Scientist: The target is 2-amino-4-hydroxy-6-hydroxymethyldihydropteridine diphosphokinase, a folate synthesis enzyme from Halieaceae, and the binder is a 68-residue minibinder.

Target: MTEVFLGVGSNIDRESNLIAGLDALSALFGDLRTSAVYESEAIGFSGDPFLNMVVRAQSELAVGALQRALRDIEYAHGRPKNAKRFSSRRLDIDILLVGTLAGDIDGVALPRGEVLENAFVLRPLAELAPRHVHPTMNQTFSSLWASYDQPSQPLTRLALAWRGRTLGDDAPLELAS

Starting binder: QRRRRGERSRFSEERASKLFRAMLELAIALRKLAGGNPELADRIIEIFRLLFKLFFRLARRRRERRRQ

Predicted complex (target, then binder):
Amino acid sequence: MTEVFLGVGSNIDRESNLIAGLDALSALFGDLRTSAVYESEAIGFSGDPFLNMVVRAQSELAVGALQRALRDIEYAHGRPKNAKRFSSRRLDIDILLVGTLAGDIDGVALPRGEVLENAFVLRPLAELAPRHVHPTMNQTFSSLWASYDQPSQPLTRLALAWRGRTLGDDAPLELAS
Amino acid sequence: QRRRRGERSRFSEERASKLFRAMLELAIALRKLAGGNPELADRIIEIFRLLFKLFFRLARRRRERRRQ
């Protein structure tokens, strides 16, 4: 079992598709730890605002198998075969971290560069795992968030229910389950 | 008559991927029928968690047997 962090996002039917993504991830991994949901403007194109969150889970899959399974979940939720970068999405699921792995593993760049670049990734990640250390920056996510230029990418924290609970209520500071 | 191992392995992986996709589509459909009922949703998710766990365990055992 290896700890994985996943970014989950949507800007088409976004609440229902985000919930559907969480259901699929829970079926794949079992128990999930979830951040709150954050709304942000689309980056790189003119589109509807996104909802984004981070999920923490335990995985037995190799990185390549994990990427293929997550892509299959996206396809099952309406991802087109020729999806373009910087476009609207029903469901987008990205691998952010796999344990302490760094580099190109099975064609997946780890840690994902967006962890350091985008507030909609870093903020929920810092909420979910504030004391966790970024393997190449050697800083905690809470420290990285504190030094991030937060006004450059404004976020709105939203309350969204999933399976009878509010997302983000189970995001303790470095607590084991 | 010897068969090309790479082609059979690729076809087996394609069949496995198709099965995983079909299981996902069924899970999505059943989850929609549960609607807002959290107890029924939890049961559906748990059933598919067990099915996916078995599915990936069997796929791993096939890979291990081919390496021996």

What is the site like?

Colleague: It centres on target helix residues in the stretches Asp23 to Phe29 and Arg68 to His77, with Gly30, Glu60, Leu61 and Arg163 on loops. Two binder helices lie against it. Every structure and binding outcome here comes from computation, not experiment. Each candidate is compared with the baseline, the best design so far, and only an improvement is carried forward.

Scientist: Is D42W predicted to strengthen or weaken binding?

Colleague: To weaken it greatly. Asp42, on the binder's second helix, forms a salt bridge with target Arg163. With tryptophan, no reliable bound pose emerges, perhaps because a bulky neutral ring cannot replace that charge pairing.

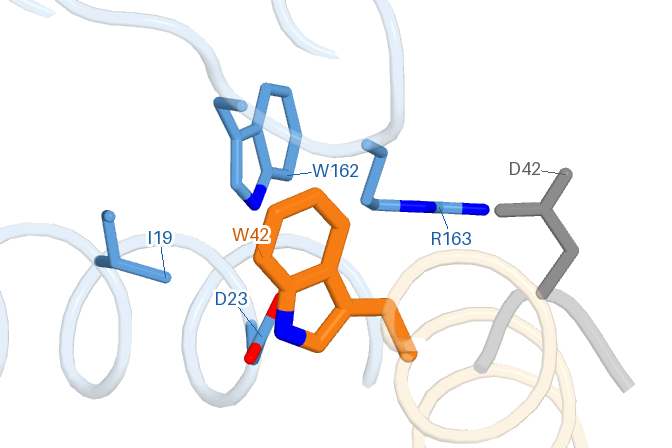
D42W overlaid on the earlier pose near target Asp23, Trp162 and Arg163, with the old side chain gray, the new one orange and target residues blue. In every panel, a dashed line is a polar contact in that particular model; some don't hold up in repeat predictions, and the text doesn't count them.

Scientist: Where does L24A land relative to the baseline?

Colleague: Far below it in the predictions. Leu24, on the binder's first helix, rests against target Asp72, Ile73 and Ala76. Alanine probably leaves a hollow there, and the complex becomes uncertain.

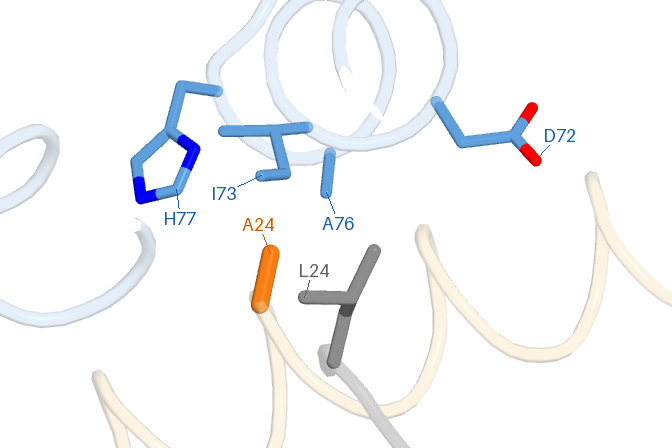
L24A overlaid on the earlier pose, with target Asp72, Ile73, Ala76 and His77.

Scientist: Pick the word for I45Y's predicted binding: stronger or weaker?

Colleague: Weaker, by a lot. Ile45, on the binder's second helix, nestles among target Asp23, Ser26, Ala27 and Arg163. Tyrosine gives no dependable pose, and its long ring may not fit a space suited to a compact, branched side chain.

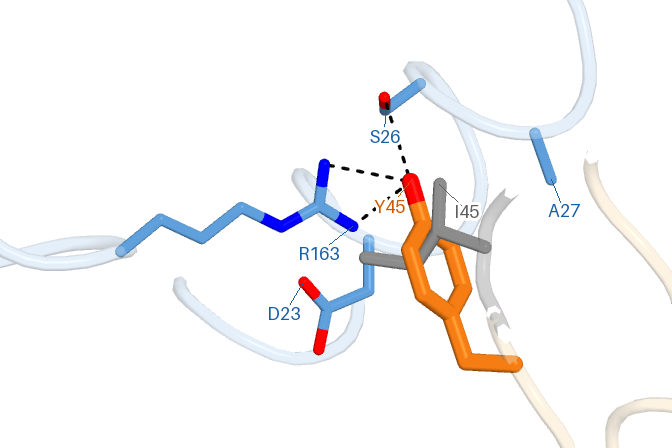
I45Y with target Asp23, Ser26, Ala27 and Arg163.

Scientist: Does F56I help or hurt predicted binding?

Colleague: It hurts badly. Further along that helix, binder Phe56 covers target Leu28 and Leu61. Isoleucine is also hydrophobic, yet the model cannot place this candidate with confidence. It may lack the ring's reach and flat face.

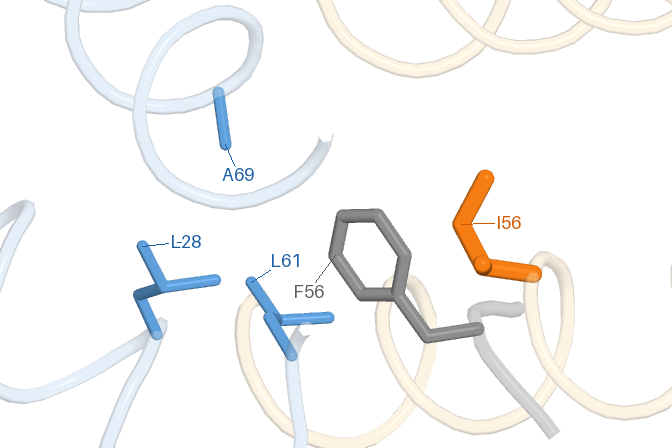
F56I overlaid on the earlier pose, with target Leu28, Leu61 and Ala69.

Scientist: How does F20N compare with the baseline?

Colleague: It is predicted to fall well short. Phe20, on the binder's first helix, lies against target Ala69 and Asp72. Small, polar asparagine presumably buries much less of that surface, and no convincing pose remains.

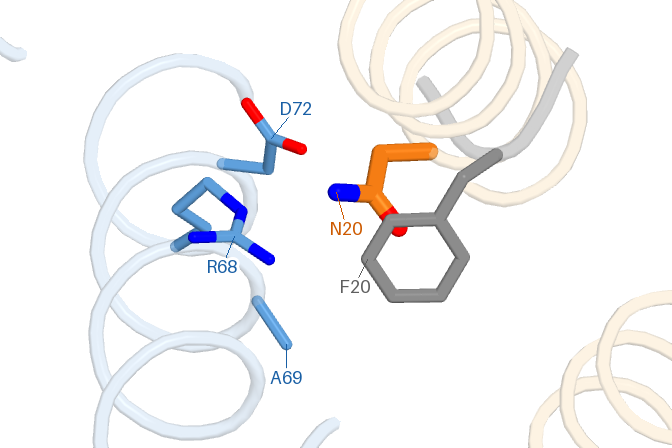
F20N overlaid on the earlier pose, with target Arg68, Ala69 and Asp72.

Scientist: Stronger or weaker with P38Q?

Colleague: Much stronger in the model, so it becomes the baseline. Pro38, early in the binder's second helix, has no consistent target contact, whereas glutamine leans on target Arg163. Binder Arg49 also gains a hydrogen bond to the backbone of target Leu28 and contact with Phe29. The benefit could come from the glutamine itself, or from the helix settling differently without a rigid proline.

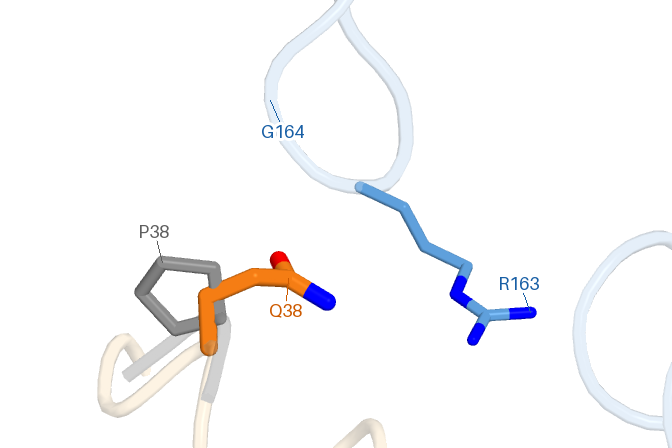
P38Q with target Arg163 and Gly164.

Scientist: What is R21V expected to do to binding?

Colleague: Weaken it. Arg21, on the binder's first helix, lies along target Asp72 and Tyr75, while valine only grazes Asp72. Binder Ser17 loses its hydrogen bond to Asp72, and Phe20 and Leu24 leave that residue too, with Phe20 picking up target Leu28 and Leu61, and Leu24 picking up Ala69. The long arginine seems to help hold this helix in position.

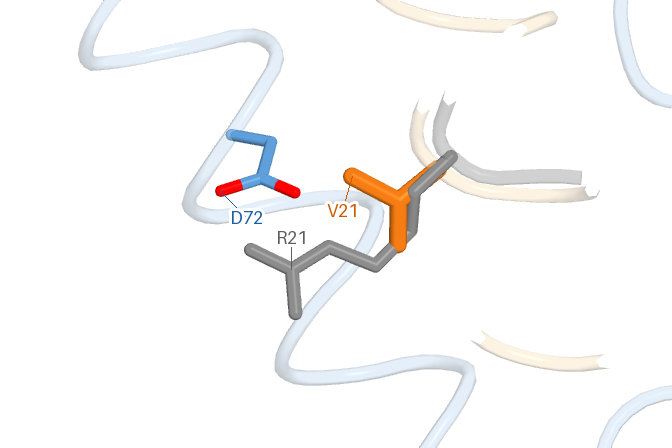
R21V with target Asp72, the old binder overlaid on the new pose.

Scientist: Where does F48A land?

Colleague: Far below the baseline, as modelled, with no trustworthy pose. Phe48, on the binder's second helix, only brushes target Ala27, so direct contacts don't explain the loss. The ring might support the binder's own packing.

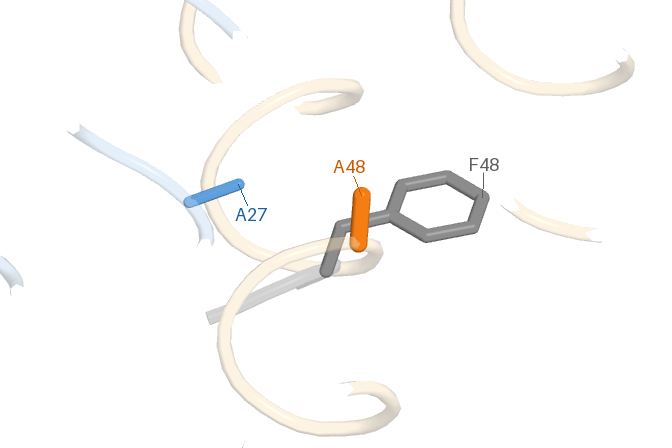
F48A with target Ala27.

Scientist: And I45Y, now with binder Gln38 in place: stronger or weaker?

Colleague: Again predicted to be much weaker. Binder Ile45 still sits among target Asp23, Ser26, Ala27 and Arg163, and tyrosine again leaves the pose unresolved. That fits a tight space which Gln38 does nothing to relieve.

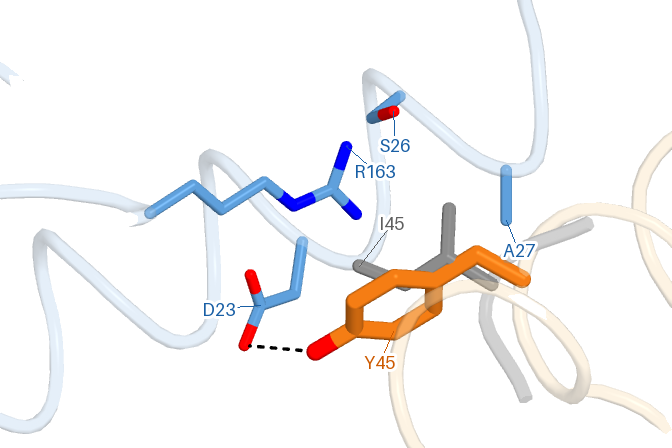
I45Y with target Asp23, Ser26, Ala27 and Arg163.

Scientist: Is F56Q predicted to strengthen or weaken binding?

Colleague: To weaken it sharply. In this baseline, binder Phe56 touches target Ala69 as well as Leu28 and Leu61. A polar amide is probably a poor partner for that greasy patch, and no clear binding mode appears.

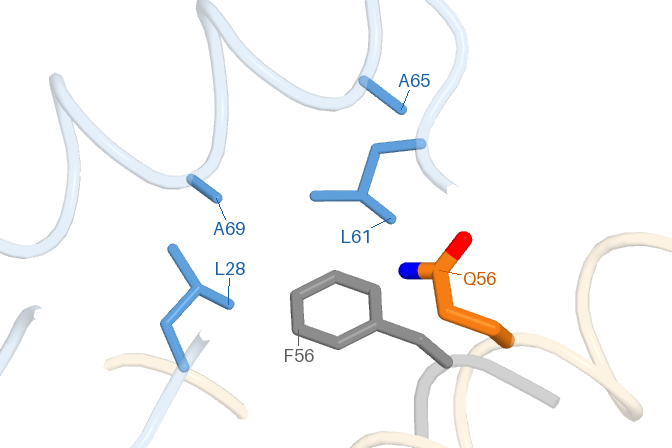
F56Q with target Leu28, Leu61, Ala65 and Ala69.

Scientist: Where does L24H stand against the baseline?

Colleague: Far lower in the predictions. Histidine replaces binder Leu24's aliphatic contact with target Asp72, Ile73 and Ala76, and the placement becomes unreliable. Taken with alanine, this suggests the spot needs both leucine's bulk and its nonpolar character.

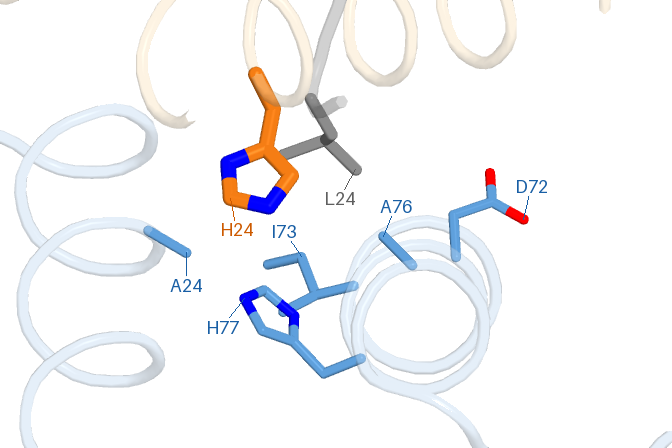
L24H with target Ala24, Asp72, Ile73, Ala76 and His77.

Scientist: Which word fits R49Y, stronger or weaker?

Colleague: Weaker, with a large predicted drop. Arg49, on the binder's second helix, runs along target Ala27 to Gly30 and hydrogen bonds to the backbone of Leu28 and Phe29. Tyrosine yields no credible pose, plausibly because a stiff ring cannot mimic a flexible chain tipped with hydrogen bond donors.

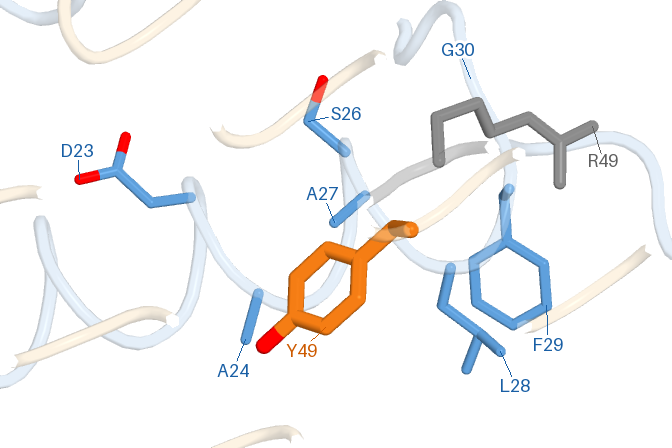
R49Y overlaid on the earlier pose, with target residues including Ala27, Leu28, Phe29 and Gly30.

Scientist: Does F52W raise or lower predicted binding?

Colleague: It lowers it steeply. Phe52, on the binder's second helix, sits on target Ala27. Tryptophan keeps the aromatic character but may be too wide, and the model finds no firm arrangement.

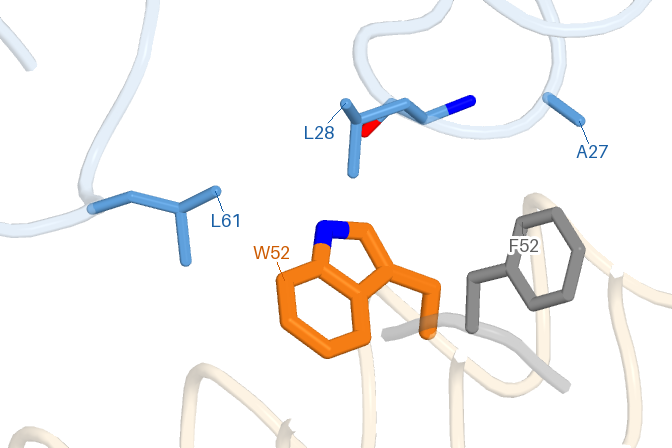
F52W with target Ala27, Leu28 and Leu61.

Scientist: Is F56Y above or below the baseline?

Colleague: Far below, by prediction, and without a settled pose. It adds only a hydroxyl to the binder ring facing target Leu28, Leu61 and Ala69. That group may be crowded, or buried without a hydrogen bond partner.

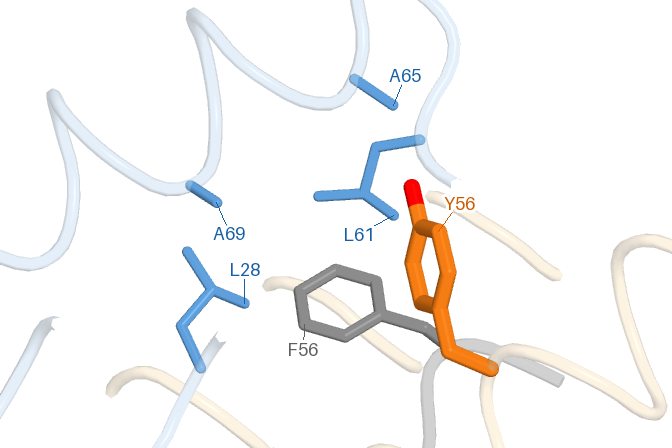
F56Y with target Leu28, Leu61, Ala65 and Ala69.

Scientist: Stronger or weaker for F56L?

Colleague: Much weaker in the model. Leucine suits target Leu28, Leu61 and Ala69 chemically, yet the pose is again in doubt. With isoleucine, glutamine and tyrosine also faring poorly, the patch appears to need phenylalanine's shape as well as its hydrophobicity.

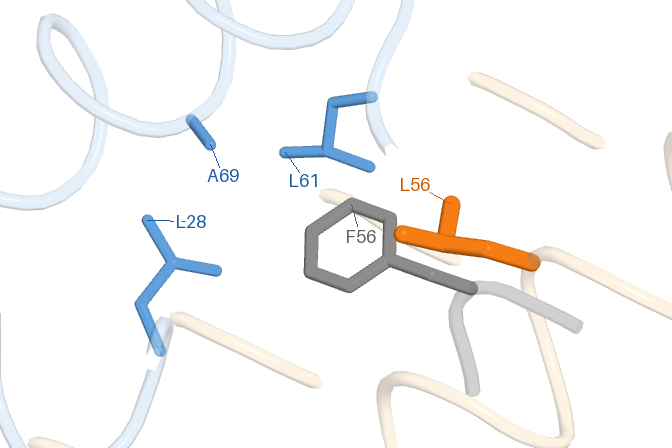
F56L with target Leu28, Leu61 and Ala69.

Scientist: Is A27F predicted to strengthen or weaken binding?

Colleague: To strengthen it, and it joins P38Q in the baseline. The binder's Ala27, on its first helix, makes no lasting target contact. Phenylalanine reaches the target's Asp23, Ala24 and Ala27, probably filling unused space over small side chains. Binder Arg21 trades target Asp72 for Ala76 and a hydrogen bond to the Tyr75 backbone, while binder Arg49 loses its bond to the Leu28 backbone.

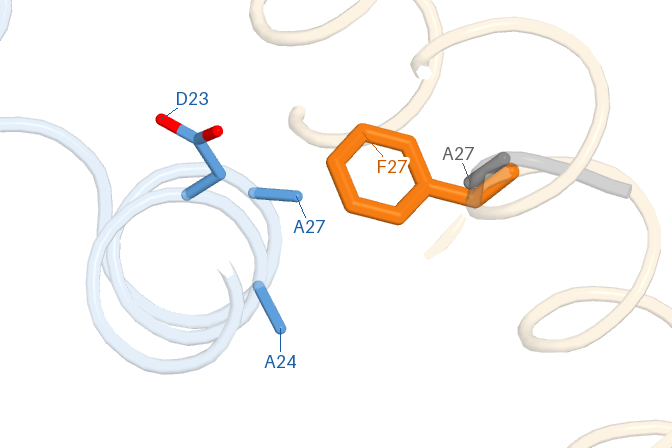
Binder A27F with target Asp23, Ala24 and Ala27.

Scientist: Where does F48A land on this baseline?

Colleague: On par in the predictions, so Phe48 stays. Either side chain only skims target Ala27, and binder Glu25 gains contact with target Ala76. The same change was very costly before A27F, so binder Phe27 may supply support that previously depended on Phe48.

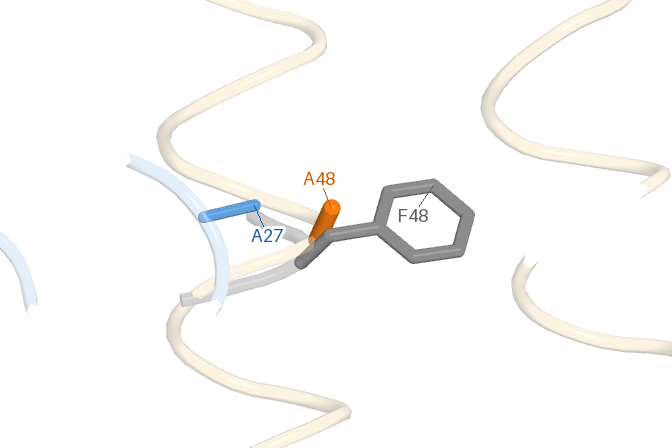
F48A with target Ala27.

Scientist: And Q38R: stronger or weaker?

Colleague: Neither; predicted binding is about equal, and Gln38 stays. The binder's glutamine touches target Arg163, whereas arginine lies against Gly164. That suggests the earlier gain owed more to removing proline than to glutamine's particular contact.

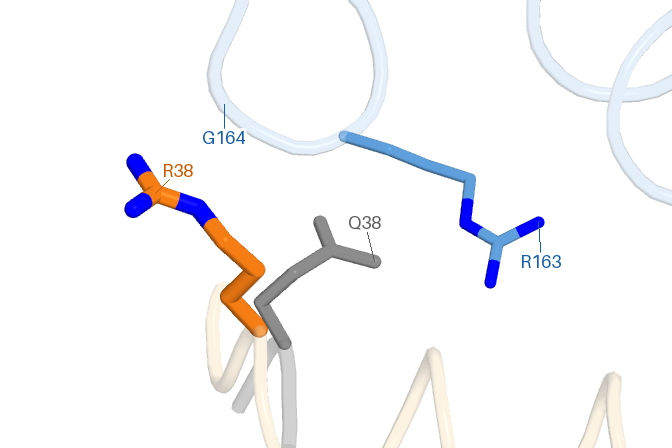
Q38R with target Arg163 and Gly164.

Scientist: Which design comes out best overall?

Colleague: The one carrying A27F+P38Q. It has a confidently modelled interface and is predicted to bind far better than the start.

Final binder: QRRRRGERSRFSEERASKLFRAMLELFIALRKLAGGNQELADRIIEIFRLLFKLFFRLARRRRERRRQ

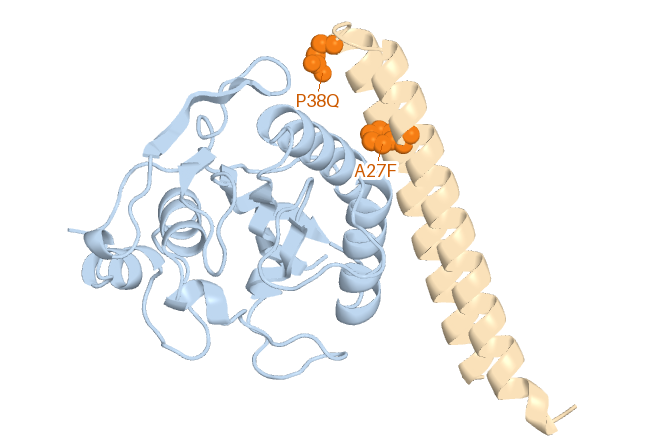
The whole final complex, with the target pale blue, the binder pale orange and the side chains changed by A27F+P38Q as orange spheres.

Scientist: So what does this target want from a binder?

Colleague: The predictions favor closely fitted nonpolar side chains. On the binder's first helix, that means Phe20 against target Ala69 and Asp72, Leu24 against Ile73 and Ala76, and Phe27 over Asp23, Ala24 and Ala27. On the second, it means compact Ile45 by target Ser26 and Ala27, Phe52 on Ala27, and Phe56 on Leu28, Leu61 and Ala69.

Around these, they favor long arginines at binder positions 21 and 49, aspartate at 42 to pair with target Arg163, and glutamine or arginine over proline at 38. The final model also has salt bridges from binder Arg31 to target Asp23 and from binder Arg57 to target Glu60, though no candidate tests them.

They argue against smaller or more polar residues at binder positions 20, 24 and 56, bulkier rings at 42, 45, 49 and 52, and a short side chain at 21. Even a residue with little target contact deserves care, since Phe48 looks dispensable only once Phe27 is present.